Nanobody substitutions against a pyridoxamine 5'-phosphate oxidase domain protein

The target is a pyridoxamine 5'-phosphate oxidase N-terminal domain-containing protein.

Target sequence: MNYEEALPFLRKNHKGVVSTTRPDGSTHSSIVVCGIYREKPTFVSVYPKSQKIENLRRNPNCTLVSVTGDWRNYAVVEGTVLMTDYDSFDNESMRIKLREAYMSCSDTPHPNWEEYDKAMVQQKAVIVSIDPRRVYGLLR

Starting nanobody, numbered sequentially rather than by an antibody scheme: QVQLVESGGGLVQPGGRLRLSCAASGFISIIEFMQWYRQSPGTERELVAAIEINDGRADYGDSVKGRFTISRDNAKTTVYLEMNSLKPEDTATYYCSALTQFGMYWGRGTQVTVSS

The predicted pose of the binder on its target:
Amino acid sequence: MNYEEALPFLRKNHKGVVSTTRPDGSTHSSIVVCGIYREKPTFVSVYPKSQKIENLRRNPNCTLVSVTGDWRNYAVVEGTVLMTDYDSFDNESMRIKLREAYMSCSDTPHPNWEEYDKAMVQQKAVIVSIDPRRVYGLLR
Amino acid sequence: QVQLVESGGGLVQPGGRLRLSCAASGFISIIEFMQWYRQSPGTERELVAAIEINDGRADYGDSVKGRFTISRDNAKTTVYLEMNSLKPEDTATYYCSALTQFGMYWGRGTQVTVSS
Repeated sequence: MNYEEALPFLRKNHKGVVSTTRPDGSTHSSIVVCGIYREKPTFVSVYPKSQKIENLRRNPNCTLVSVTGDWRNYAVVEGTVLMTDYDSFDNESMRIKLREAYMSCSDTPHPNWEEYDKAMVQQKAVIVSIDPRRVYGLLR
Repeated sequence: QVQLVESGGGLVQPGGRLRLSCAASGFISIIEFMQWYRQSPGTERELVAAIEINDGRADYGDSVKGRFTISRDNAKTTVYLEMNSLKPEDTATYYCSALTQFGMYWGRGTQVTVSS
């Protein structure tokens, strides 16, 4: 399976698990809501000091498992992350990007975009996109 | 949809202690952090404490460090705030919030009053 084959599934399925590497080399796994933003598997972290973000800043390699609730379909993406954050972009640019990333990871718009924008700035949210290196899974 | 219900507020004397609880329900698997905020009349909401749900890492506001402890029930989606050495300045409405990639959810608050 290559990334192009997995892409339609990754656009539609928002249930994922991301695995990152701790300082001691052990694996940390967490549930994310994911999608495709600018052609890359993407999730948003709402706290840059979260374990997964701290791990990814030190070691950008990660694995995303996107799996359906019935366990019948899944895709795994291994790759290195690119972070879009308030260190790299101003607040207005991040506001636009975060709303776009939101819509890539959700089937419905946010009920109050102004409240969303305020929360994202306050928490210094990070858009995490994966540059794929290896893709595998089972899609039917 | 995440719903939050706070409890455990009340009236206590200076130097006393209280334990606040926040029960989360609904789509709780998307919660990254749970937080306690407080607000006195005429002031803005102040972050008191935060905890990462996945691994229990906690952070505190400067005014409460060493006196308050945030924790979670690993079997349930309940977060606690243990409040020790309470001062009149701690009098406020305490709000629980849940932080997700879709924004923040808030409880209705619980009143804490520290008075002799």

All structures and binding outcomes here are computed predictions, not measurements.

Step 1. D59P replaces binder Asp59 in CDR2, which only grazes target Tyr47. The substitution is predicted to be neutral, and the starting design remains the incumbent. Pro59 rests against Tyr47, and binder Gln35 gains a hydrogen bond to target Gln123, but these contacts apparently bring no net benefit.

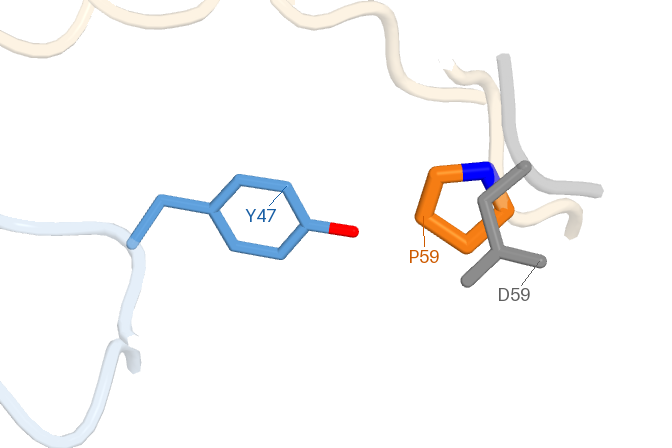
D59P beside target Tyr47, with the old side chain gray, the new one orange and the target blue. Throughout, dashed lines are the polar contacts of just the one model drawn; the text counts only contacts that most of the models share.

Step 2. G103N adds a side chain to CDR3 at Gly103, which lightly touches target Tyr116, Ala119 and Met120. The variant is expected to be a stronger binder and becomes the incumbent. Asn103 only brushes target His110. Elsewhere, binder Asp59 gains a hydrogen bond to target Tyr47 and a salt bridge with target Lys49, while binder Glu32 loses a hydrogen bond to the target backbone. The benefit may therefore be indirect.

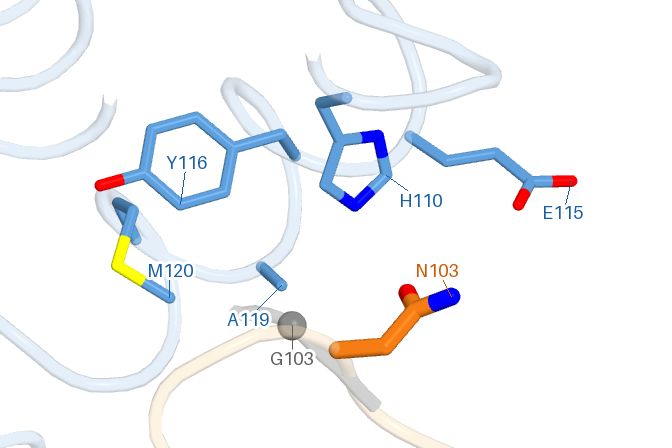
G103N with target His110, Tyr116, Ala119 and Met120.

Step 3. E52Q/F102N alters binder Glu52, which contacts target Ser50 and hydrogen-bonds to the Gln51 backbone, and binder Phe102, which lies against target Val33 and Tyr102 and bonds through its backbone to target His110. The pair is predicted to be strongly deleterious and is dropped. The model cannot place this binder reliably, so new contacts are unknown. Stripping an aromatic ring from a hydrophobic patch is a plausible cause, though the lost charge may also matter.

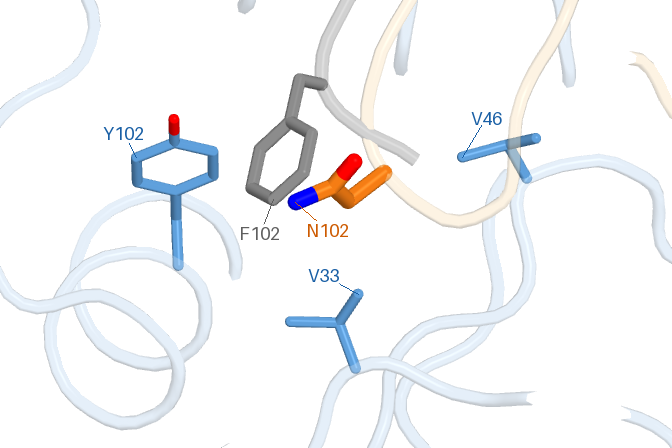
F102N with target Val33, Val46 and Tyr102.

Step 4. F33V/T100D changes CDR1 Phe33, which sits against target Tyr47 and Ser50, and CDR3 Thr100, which scarcely reaches target Val46. By the model, this design is far more likely to bind, and it becomes the incumbent. Binder Val33 keeps the Tyr47 contact, and Asp100 remains peripheral. Binder Glu32 now hydrogen-bonds to target Ser45 and the Val46 backbone. The smaller valine may let its neighbor settle closer, but neither substitution is tested alone.

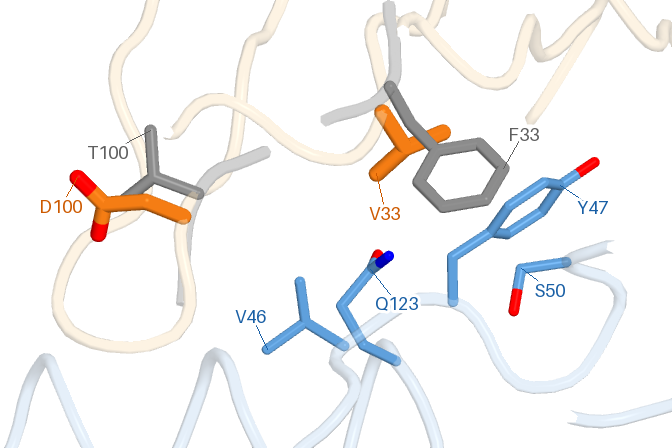
F33V/T100D with target Val46, Tyr47, Ser50 and Gln123.

Step 5. V33P/D55P puts prolines at binder Val33, which touches target Tyr47, and CDR2 Asp55, which hydrogen-bonds to target His28. A much weaker binder is expected, so the incumbent stays. Pro33 still meets Tyr47 and Pro55 contacts target Gln51, but binder Asn54 loses its bonds to target His28 and Ser29. Proline's constrained backbone may distort either loop.

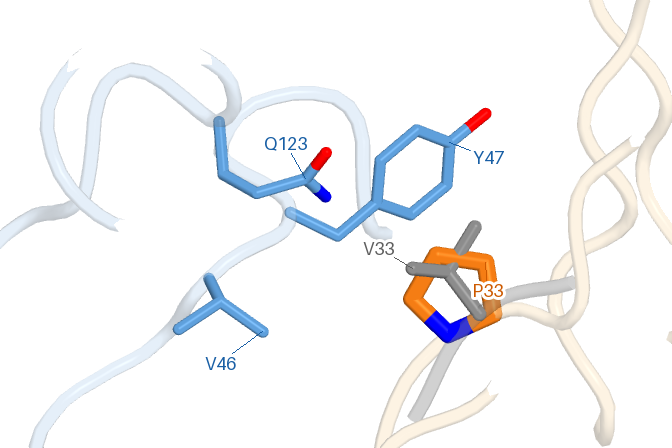
V33P with target Val46, Tyr47 and Gln123.

Step 6. L99G/M104L changes two CDR3 residues: Leu99, against target Val46 and Gln123, and Met104, against target Ala119 and Gln122. The pair is predicted to be beneficial and is carried forward. Gly99 hardly touches Val46, while Leu104 spans Ala119, Gln122 and Gln123 on the target helix. Branched leucine may fit this surface better, or glycine may relax the loop.

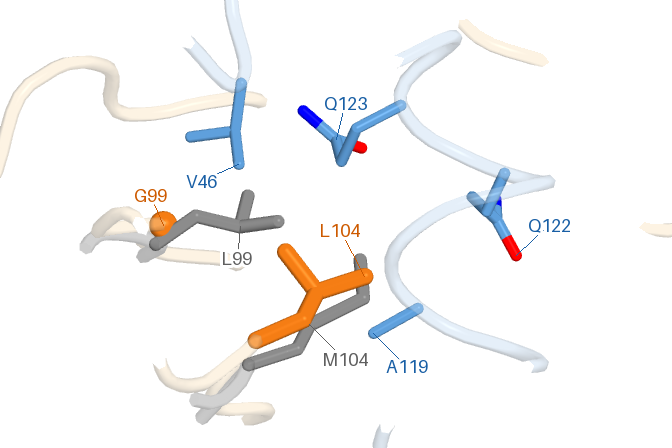
L99G/M104L with target Val46, Ala119, Gln122 and Gln123.

Step 7. D59N/F102I replaces binder Asp59, salt-bridged to target Lys49, and binder Phe102, which now contacts target Val33, Tyr102, Cys105 and Ser106. The model rates the variant less likely to bind, and it is set aside. Asn59 touches Lys49 without pairing charges. Ile102 keeps the backbone bond to target His110 but packs only against Tyr102. Either the reduced coverage or the missing salt bridge could be responsible.

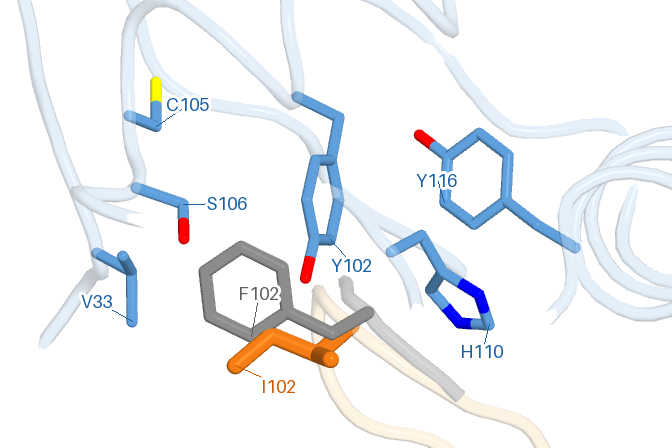
F102I with target Val33, Tyr102, Cys105, Ser106 and His110.

Step 8. S29N/R57K changes CDR1 Ser29, which grazes target Ile31, and CDR2 Arg57, which hydrogen-bonds to target Gln51 and the Lys49 backbone and forms a salt bridge with target Glu54. The predicted effect is neutral, and the incumbent stands. Binder Asn29 finds no stable partner. Lys57 loses the Gln51 hydrogen bond but keeps the other interactions, suggesting that either long, positive side chain serves.

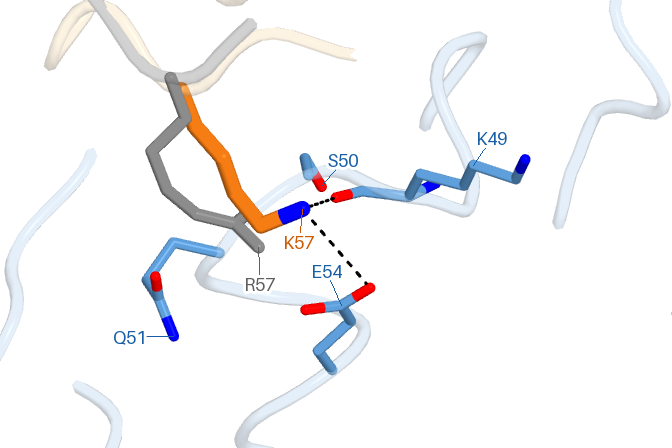
R57K with target Lys49, Gln51 and Glu54.

Step 9. D55E/L104P alters binder Asp55, bonded to target His28, and binder Leu104, which lies along the target helix. This pair is predicted to be deleterious and is not kept. Glu55 touches His28 and gains a salt bridge with target Arg22, but Pro104 reaches only target Ala119, and binder Gln35 loses its bond to target Gln123. Poorer helix contact probably outweighs the new charge pair.

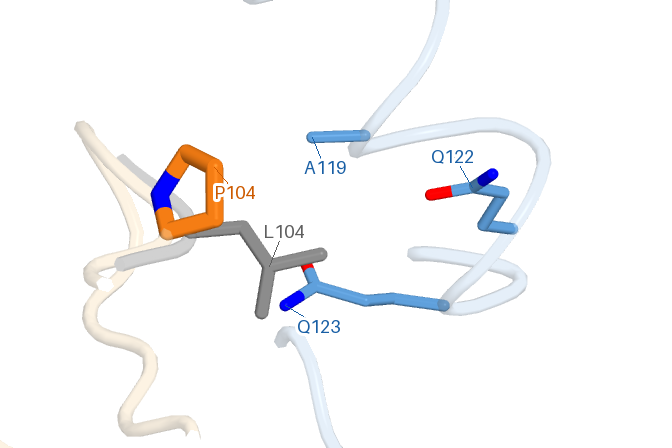
L104P with target Ala119, Gln122 and Gln123.

Step 10. Q35N/D100Y shortens binder Gln35, hydrogen-bonded to target Gln123, and enlarges binder Asp100, which skims target Val46 and Met120. Binding is far less likely by the model, and the incumbent is retained. Asn35 barely reaches Gln123, Tyr100 meets target Val33, and framework Tyr37 loses its bond to target Gln122. The shorter amide, the bulky ring or both may shift the binder's seating.

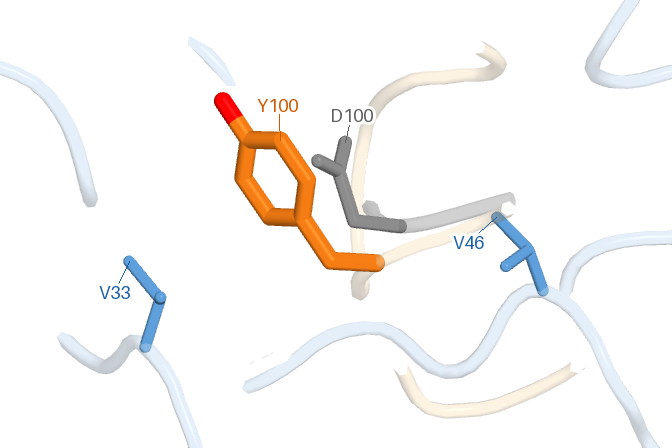
D100Y with target Val33 and Val46.

Step 11. E32K reverses the charge of CDR1 Glu32, which lies along target Ser45 to Tyr47, hydrogen-bonds there and forms a salt bridge with target Lys52. The substitution is predicted to be highly deleterious and is discarded. Lys32 bonds to the backbone of target Ile31 instead and brings a positive charge near Lys52. Repulsion and the lost polar network are the likely causes.

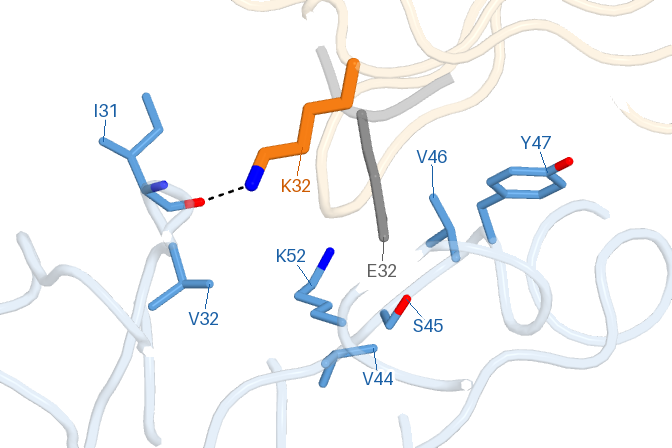
E32K with target Ile31, Ser45, Val46, Tyr47 and Lys52.

Step 12. I30L/N103Y replaces CDR1 Ile30, against target Val33, and binder Asn103, which by now hydrogen-bonds to target His110. Expected binding is about the same, and neither substitution is adopted. Leu30 touches target Ile31 as well as Val33, and Tyr103 lies on target His110 and Pro111. Added packing may offset the lost hydrogen bond.

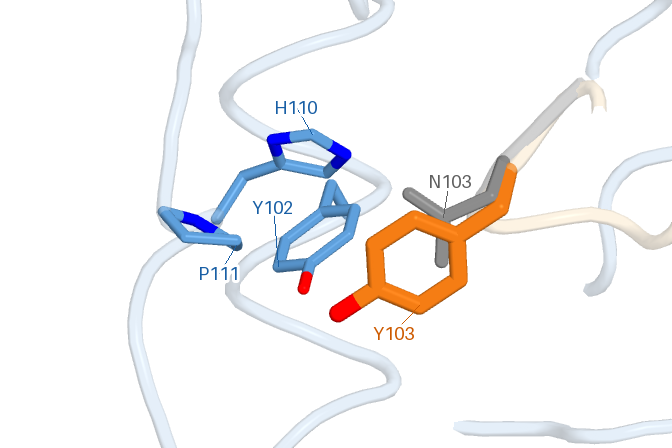
N103Y with target Tyr102, His110 and Pro111.

Step 13. I30L/N54G again changes binder Ile30 at target Val33, and also removes the side chain of binder Asn54, which bonds to target His28 and the Ser29 backbone. The pair is predicted to be neutral, leaving the incumbent in place. Leu30 keeps the Val33 contact, while Gly54 has no lasting partner. The Asn54 bonds seem dispensable, unless leucine compensates.

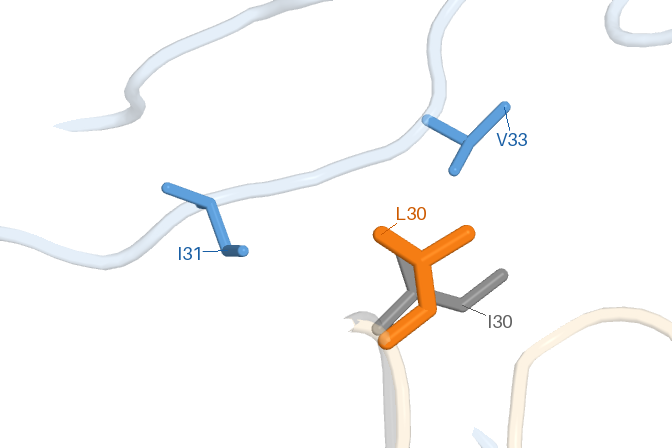
I30L with target Ile31 and Val33.

Step 14. V33L/D55F enlarges binder Val33, beside target Tyr47, and binder Asp55, bonded to target His28. The variant is expected to be a much weaker binder and is dropped. Leu33 still touches Tyr47, and Phe55 leans on His28 without a hydrogen bond. Binder Glu32 loses its packing against target Val46, and binder Asn54 its bond to His28. Extra bulk at either site may displace the loops.

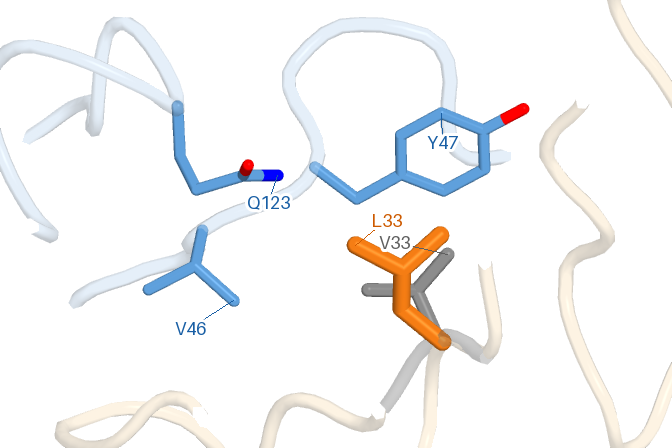
V33L with target Val46, Tyr47 and Gln123.

Step 15. F102W enlarges binder Phe102, whose ring sits among target Val33, Tyr102, Cys105 and Ser106. The model finds binding about equally likely, so phenylalanine stays. Trp102 retains Val33, Tyr102 and the backbone bond to target His110, while binder Gln101 loses its bond to the target Val33 backbone. Tryptophan, like isoleucine, gives up Cys105 and Ser106, so spanning target Val33 and Tyr102 may matter more.

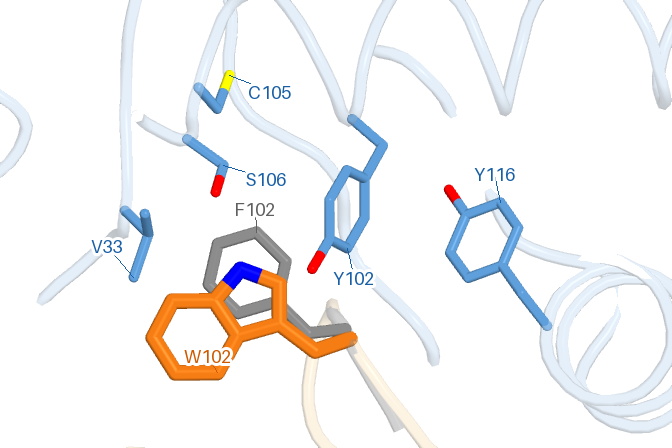
F102W with target Val33, Tyr102, Cys105 and Ser106.

Step 16. E52W replaces CDR2 Glu52, which contacts target Tyr47 and Ser50 and hydrogen-bonds to the Gln51 backbone. The predicted effect is strongly deleterious, and the incumbent holds. Trp52 lies against target Tyr47, Lys49 and Ser50 without that bond, and binder Glu32 loses contact with target Ser45. The large ring probably disturbs a site suited to a slimmer hydrogen-bond acceptor.

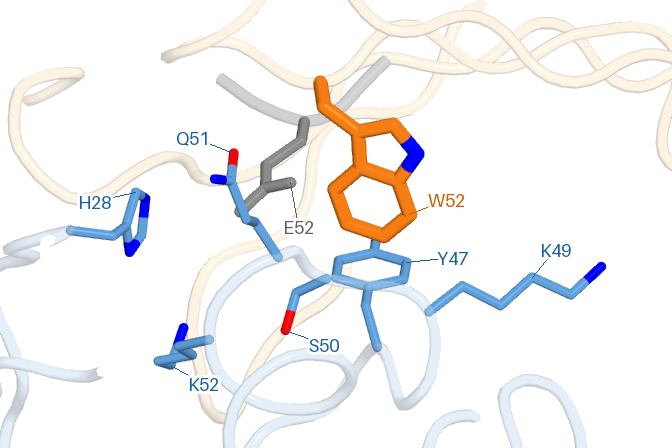
E52W with target Tyr47, Lys49, Ser50 and Gln51.

The best design is the incumbent from step 6, carrying F33V/L99G/T100D/G103N/M104L. It is expected to be a much stronger binder than the starting nanobody, and its interface is modelled with confidence.

Final sequence: QVQLVESGGGLVQPGGRLRLSCAASGFISIIEVMQWYRQSPGTERELVAAIEINDGRADYGDSVKGRFTISRDNAKTTVYLEMNSLKPEDTATYYCSAGDQFNLYWGRGTQVTVSS

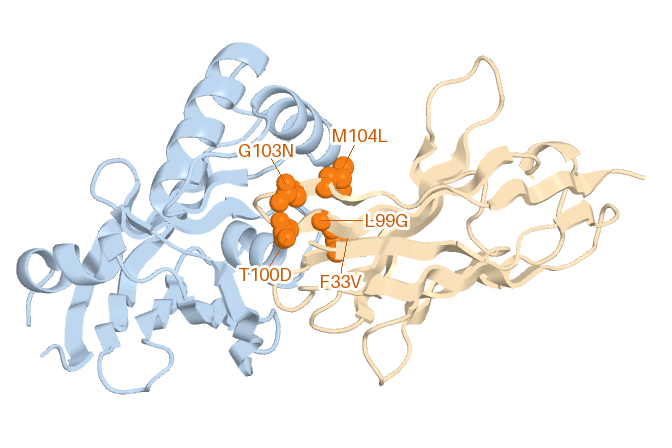
The final complex, with the target pale blue, the binder pale orange and side chains that differ from the start as orange spheres.

Against this target, the predictions favor glutamate at binder position 32, facing target Ser45, Val46 and Lys52, and at binder position 52, bonded to the target Gln51 backbone. They also favor phenylalanine or tryptophan at binder position 102, across target Val33 and Tyr102, and accept arginine or lysine at 57, opposite target Glu54. Binder Gln35, Tyr37 and Leu104 cover the target helix around Gln122 and Gln123, and asparagine is preferred to glycine at binder position 103. Binder Val33 with Asp100, and Gly99 with Leu104, are supported only as pairs.

The clearest things to avoid in the binder are a positive charge at 32 and a bulky ring at 52. Paired substitutions also argue, less directly, against proline at 33, 55 or 104, added bulk at 33, 55 or 100, a shorter side chain at 35 and a nonaromatic residue at 102.